The binder covers a surface of the Tse2 ADP-ribosyltransferase toxin domain-containing protein from Gammaproteobacteria that is made of a strand near the start of the chain, several neighbouring loops and the edge of a helix.

Target sequence: MHTPIEFYVKLPADLFRGGTPTKHKFDYLRTMPPRKEDQTYDVKINPASGMIDHTTGGLSMFNAPNYGFGQDWWVIPAGTKLPPEFTLSKDLTDGKFRGHYTIRALVDMHESTWKKKLSEWADKHAVHINQFKKVVNNV

Starting minibinder, 66 residues: QPDLRAVADEILAFAKANNIVLDPNDDDEVENVYRGMLAYGLQRGDPSAEKKLDEFPPEKAAALRQ

Predicted complex (target, then binder):
Amino acid sequence: MHTPIEFYVKLPADLFRGGTPTKHKFDYLRTMPPRKEDQTYDVKINPASGMIDHTTGGLSMFNAPNYGFGQDWWVIPAGTKLPPEFTLSKDLTDGKFRGHYTIRALVDMHESTWKKKLSEWADKHAVHINQFKKVVNNV
Amino acid sequence: QPDLRAVADEILAFAKANNIVLDPNDDDEVENVYRGMLAYGLQRGDPSAEKKLDEFPPEKAAALRQ
Repeated sequence: MHTPIEFYVKLPADLFRGGTPTKHKFDYLRTMPPRKEDQTYDVKINPASGMIDHTTGGLSMFNAPNYGFGQDWWVIPAGTKLPPEFTLSKDLTDGKFRGHYTIRALVDMHESTWKKKLSEWADKHAVHINQFKKVVNNV
Repeated sequence: QPDLRAVADEILAFAKANNIVLDPNDDDEVENVYRGMLAYGLQRGDPSAEKKLDEFPPEKAAALRQ
């Protein structure tokens, strides 16, 4: 269980999200109607409005890659500002900080709007981990 | 363009109420929190949010209206 303890409008650290060799997955969003509360989801859809309920979750990021889950991690550098409709929470996982953060919306929005805003943001800012390492190591 | 000094106390109060970490000397960060605050108010039908949005360039205002 992830419990947010503070929120940011810019990344306080380099943060990592798994993807493919050629594409970040900031457009990948698991949604479900509220009636399926025991299934894994990123956010729930409010059936009355048809919009994402912004209070129900967000997109996970980590302060380090986990190569047990894949090799193709995508990095958003520290100091990168989020779109104004979004914040980033620092989370406790089962009462302990384990490097987990969540991109969360401040407002309800349609799934297509969420995906568009975060994909456009990530298209500008996300860098494949191999490319990120080349920049840092050549300092 | 909005005058961020005229609404600074309101922006800081919003950040505090939502436990948002904010550097008050970073104008871009302050503007981002303000735009997020206005998006929040628009969704809740706050008429002052609509009026304040008119102070932004049209493209920034349109982005917040979705």

All structures here, and every shift in binding, are computed predictions that no measurement has confirmed. Each trial alters the parent sequence, meaning the best design up to that point.

## Trial 1: I20W and V21P

Both changes fall in the binder loop that runs along the target strand. Ile20 grazes target Phe7 and Val9, while Val21 rests against Glu6 and Tyr8 and shares a backbone hydrogen bond with Phe7. The variant ranks far worse, and the model cannot place it reliably. Proline has no amide hydrogen for strand pairing and tryptophan may be too bulky, but this trial cannot separate the two.

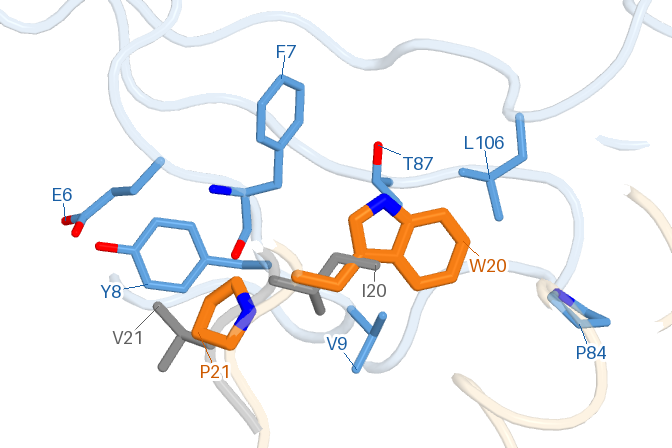
I20W and V21P overlaid on the parent pose near target Glu6, Phe7, Tyr8 and Val9, with old side chains gray, new ones orange and target residues blue. Here and below, any dashes link polar atoms that lie close in one sampled model; a bond that most other predictions lack is treated as absent in the text.

## Trial 2: V33F

Val33, in binder helix 2, lies against target Val9. With phenylalanine, predicted affinity increases, and the change is kept. The ring also meets Val9 and probably fills the space there more fully. Elsewhere, binder Arg44 gains a hydrogen bond to target His54, and binder Glu29 takes over from Asp28 in packing against target Lys81.

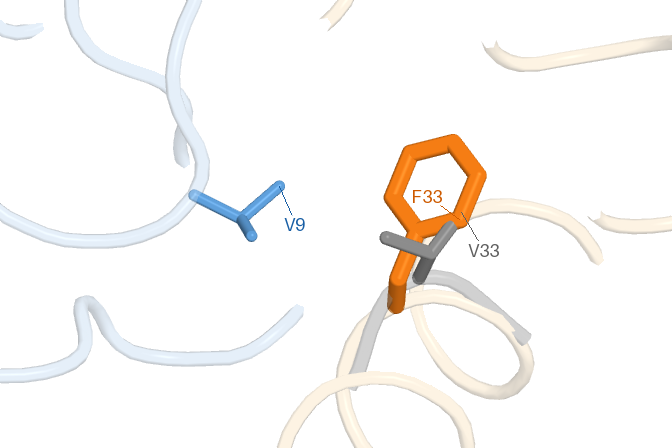
V33F beside target Val9.

## Trial 3: G36S

Gly36, a turn further along helix 2, makes only glancing contact with target Pro84 and Leu106. Serine leaves the design far less likely to bind, by the model, with no dependable pose. The helix may approach too closely here to admit even a small side chain.

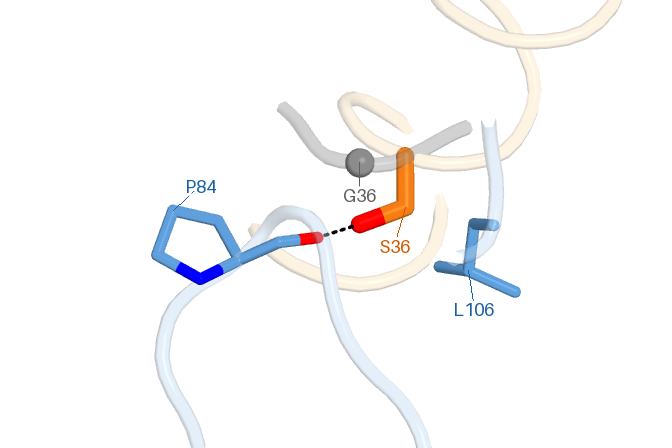
G36S with target Pro84 and Leu106.

## Trial 4: Q43S

Gln43, also in helix 2, lies across target Val107 and Asp108 and hydrogen-bonds to the Asp108 backbone. The serine variant ranks far lower and finds no convincing placement. Serine is polar, but probably too short to make that bond.

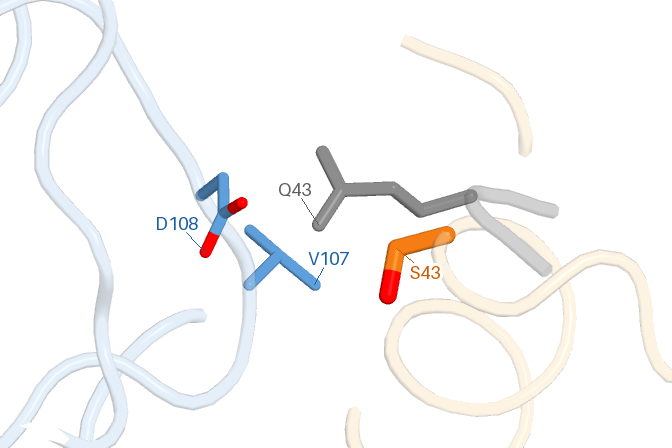
Q43S with target Val107 and Asp108.

## Trial 5: D28K

This change reverses the charge of Asp28, a helix 2 residue just within reach of target Lys81. The design ranks far worse, and its position on the target becomes uncertain. Repulsion between the two lysines is a plausible cause.

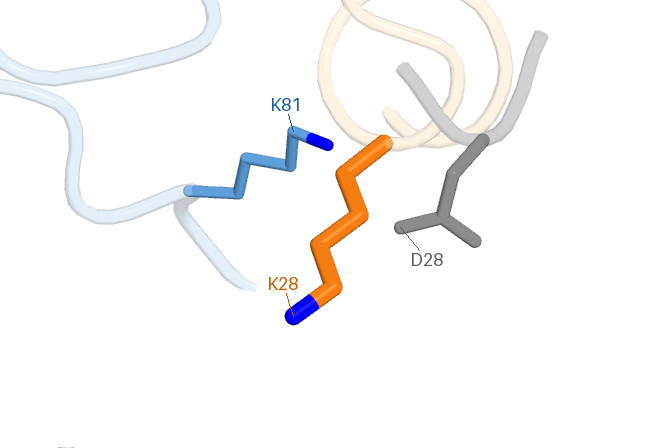
D28K overlaid on the parent pose beside target Lys81.

## Trial 6: N18K and Q43L

Asn18, in binder helix 1, brushes target Phe7, while Gln43 contacts Val107 and bonds to the Asp108 backbone. Together the changes rank far lower, and no reliable complex emerges. Leucine cannot make glutamine's side-chain hydrogen bond, although the pair alone does not show which change is responsible.

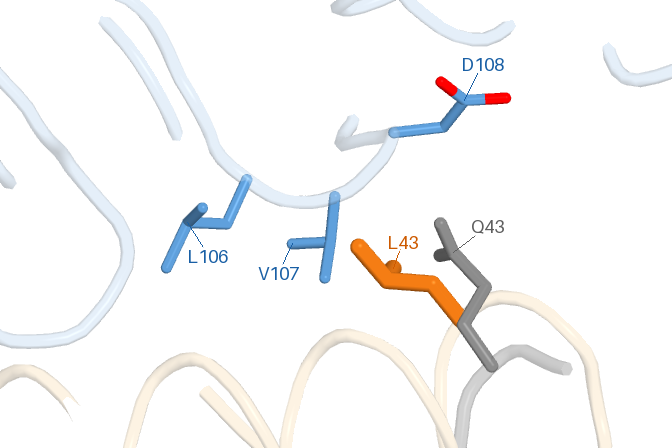
Q43L overlaid on the parent pose with target Leu106, Val107 and Asp108.

## Trial 7: N18K

Here only Asn18, at the fringe of target Phe7, is replaced. The modelled interaction gets much stronger, and Lys18 joins the parent sequence. Contacts do not explain the gain: lysine hardly reaches Phe7 either, and the bond from binder Arg44 to target His54 disappears. The result does point to Q43L as the damaging change in trial 6.

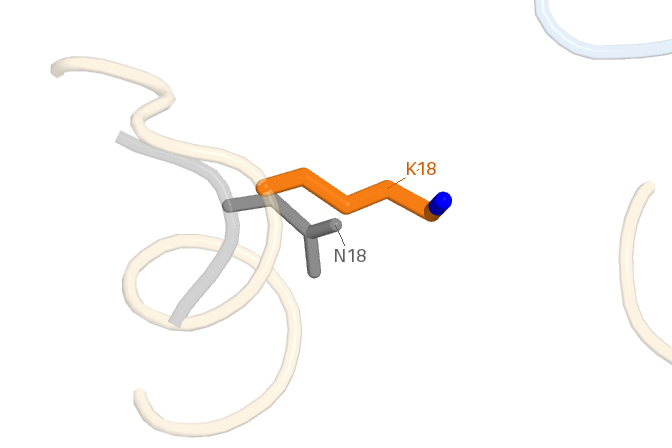
N18K, with no target residue near enough to be drawn.

## Trial 8: N32S and Q43H

Both helix 2 residues hydrogen-bond to the target backbone, Asn32 at Leu82 and Gln43 at Asp108, and Asn32 also leans on Pro84. By the model, the variant is far less likely to bind, and it has no trustworthy pose. The shorter serine and stiffer histidine may each miss their backbone partners, but their effects cannot be told apart.

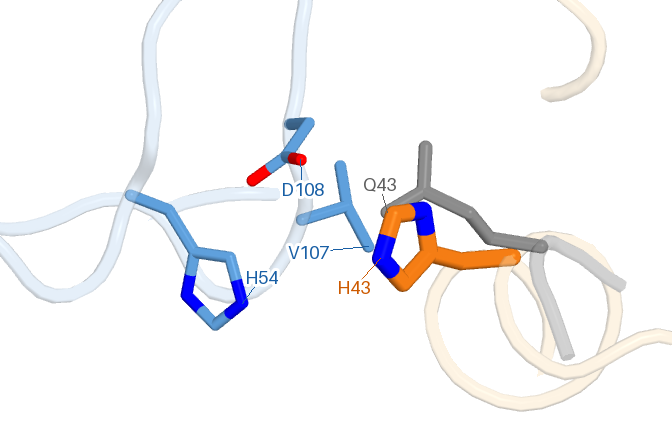
Q43H with target His54, Val107 and Asp108.

## Trial 9: A8L and R35L

Ala8, in binder helix 1, has no lasting target contact, while Arg35 in helix 2 sits against target Pro84. The pair ranks better, and both changes are carried forward. Leu35 keeps the Pro84 contact, and Leu8 still makes no steady one. Leucine may suit the nonpolar proline ring better than arginine does, or Leu8 may steady the binder's fold; neither can be credited alone.

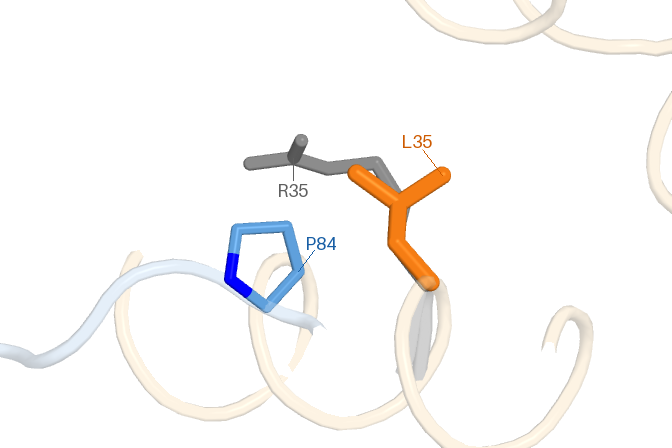
R35L against target Pro84.

## Trial 10: K18L and I20V

In the parent sequence, Lys18 skims target Phe7 and Ile20 now packs against it. Predicted affinity decreases sharply. Leu18 and Val20 keep the same respective contacts, so the interface offers no clear explanation. The lost charge, the smaller side chain at 20, or both could matter.

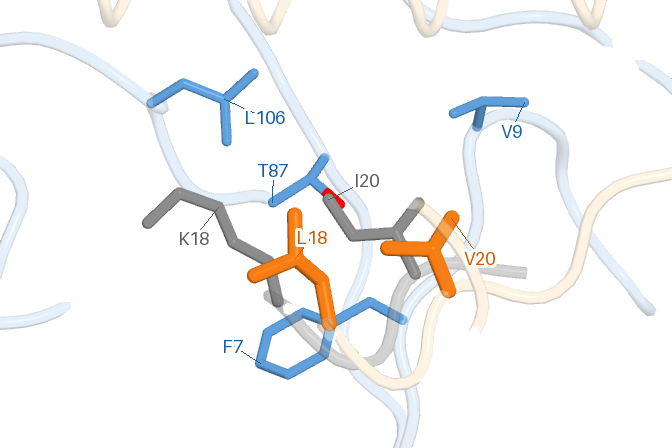
K18L and I20V with target Phe7, Val9, Thr87 and Leu106.

## Trial 11: D26Y

Asp26, in the binder loop before helix 2, forms a salt bridge with target Lys81. Tyrosine ranks far worse and leaves the binding mode unresolved. Losing the negative charge beside that lysine is a likely reason, perhaps compounded by the ring's bulk.

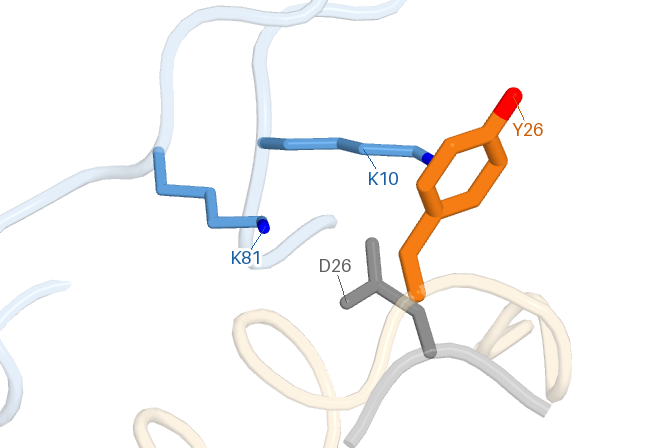
D26Y overlaid on the parent pose near target Lys10 and Lys81.

## Trial 12: D28E

Binder Asp28, still only grazing target Lys81, is lengthened by one methylene. Predicted affinity is essentially unchanged, so Asp28 stays. Glu28 packs against Lys81 and forms a salt bridge, which may add little because Asp26 already pairs with that lysine in the parent sequence. Taken with D28K, this suggests that charge matters more here than reach.

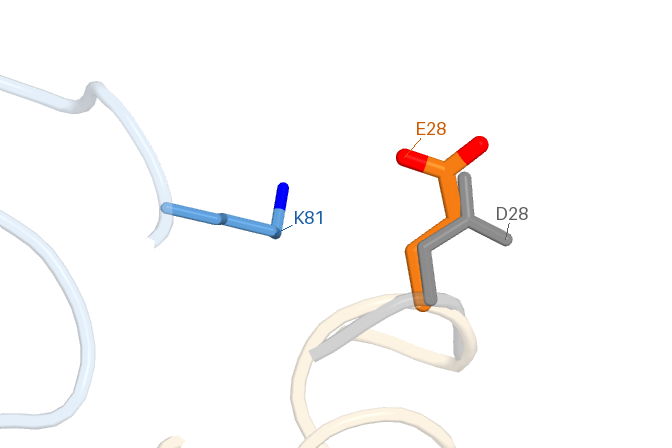
D28E beside target Lys81.

## Trial 13: V21P

This time Val21 changes alone, where the binder loop touches target Glu6 and Tyr8 and pairs with the Phe7 backbone. The variant ranks far lower and cannot be placed with confidence. Proline is thus damaging without I20W, probably because it disrupts backbone pairing along the strand.

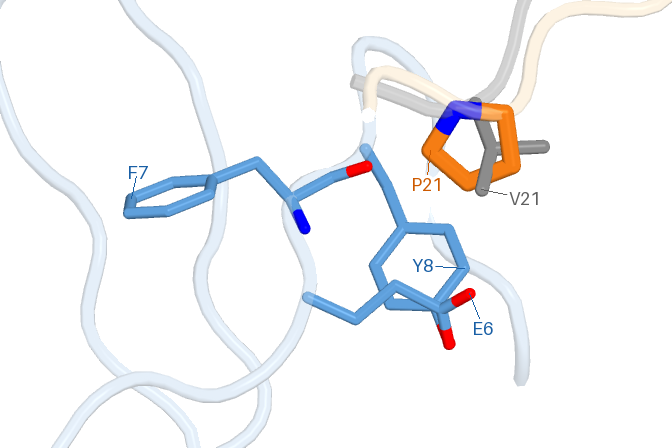
V21P overlaid on the parent pose with target Glu6, Phe7 and Tyr8.

## Trial 14: E29L

Glu29, in binder helix 2, contacts target Val9, Lys10 and Lys81, with a salt bridge to Lys10. Leucine ranks about level and is not adopted. It touches the same residues, but the Lys10 bridge goes, as does the one between binder Asp26 and Lys81. Better nonpolar packing may offset those losses, which also hints that D26Y costs more than a single salt bridge.

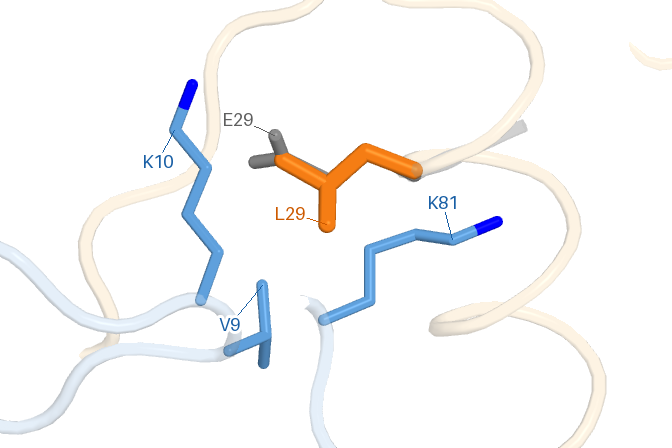
E29L among target Val9, Lys10 and Lys81.

## Trial 15: I20Y

Ile20 in the binder loop rests on target Phe7. Tyrosine makes binding far less likely, by the model, and yields no settled pose. The ring may not fit beside the strand. The tryptophan and valine variants are consistent with a narrow size preference, though each carries a second change.

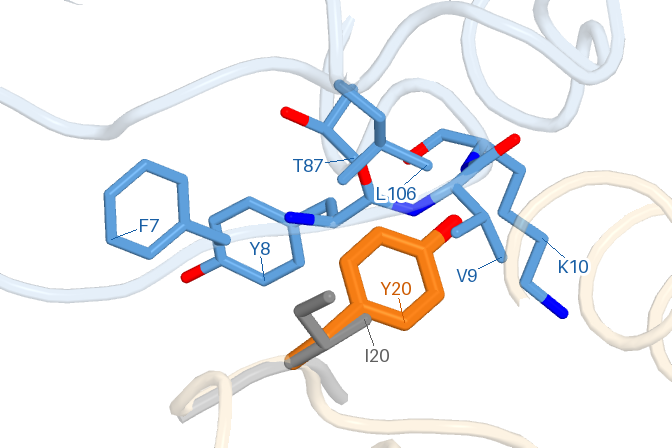
I20Y overlaid on the parent pose near target Phe7, Val9, Thr87 and Leu106.

## Trial 16: Q43V

Valine replaces binder Gln43, which spans target Val107 and Asp108 and bonds to the latter's backbone. The modelled interaction gets much weaker. Val43 still touches Val107 but loses Asp108 entirely. As the serine and leucine variants also suggest, this site seems to need both glutamine's length and its amide.

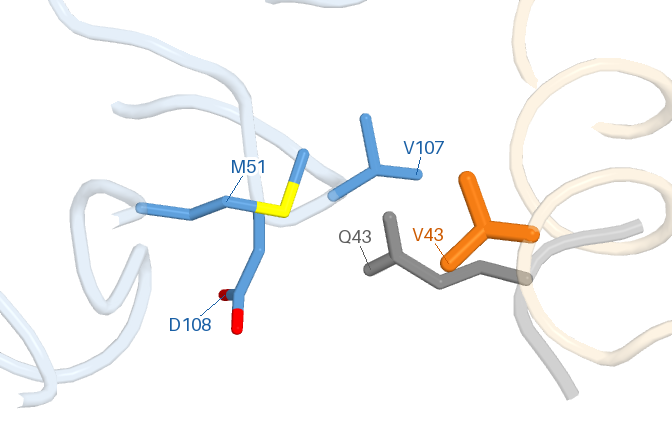
Q43V with target Met51, Val107 and Asp108.

## The best design and what the target wants

The best design comes from trial 9. It carries A8L, N18K, V33F and R35L, ranks far higher than the start, and has a confidently predicted interface.

Final sequence: QPDLRAVLDEILAFAKAKNIVLDPNDDDEVENFYLGMLAYGLQRGDPSAEKKLDEFPPEKAAALRQ

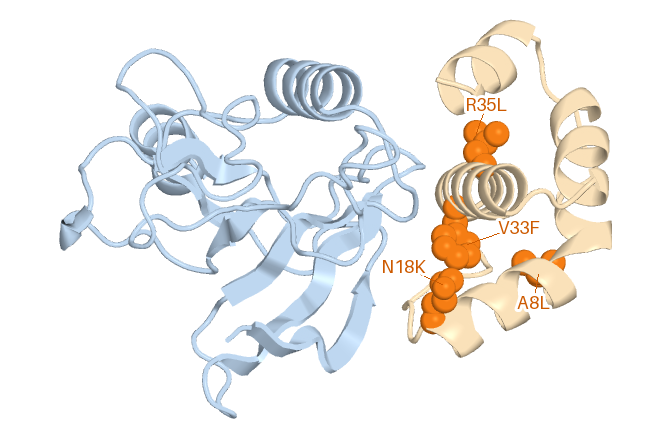
The final complex, with the target pale blue, the binder pale orange and side chains that differ from the start as orange spheres.

The predictions favor a binder loop that pairs with the target strand, with binder Asn19 and Val21 bonding to the backbone of Phe7 and Ile20 packed against that residue. From helix 2, they favor phenylalanine at 33 on target Val9, glycine at 36 and glutamine at 43 reaching the Asp108 backbone. Binder Asn32 bonds to target Leu82 and Leu35 covers Pro84, though neither position is tested alone. Binder Ala63 and Leu64, never varied, add contacts with target Lys117, Pro84 and Glu85.

Near target Lys10 and Lys81, the model prefers aspartate at binder position 26 and either acid at 28, while 29 accepts glutamate or leucine. Lysine is strongly favored over asparagine at 18 despite its minimal contact. The changes to avoid, by these predictions, are proline at 21, a large aromatic at 20, tyrosine at 26, a positive charge at 28, even a small side chain at 36, and any tested replacement for Gln43.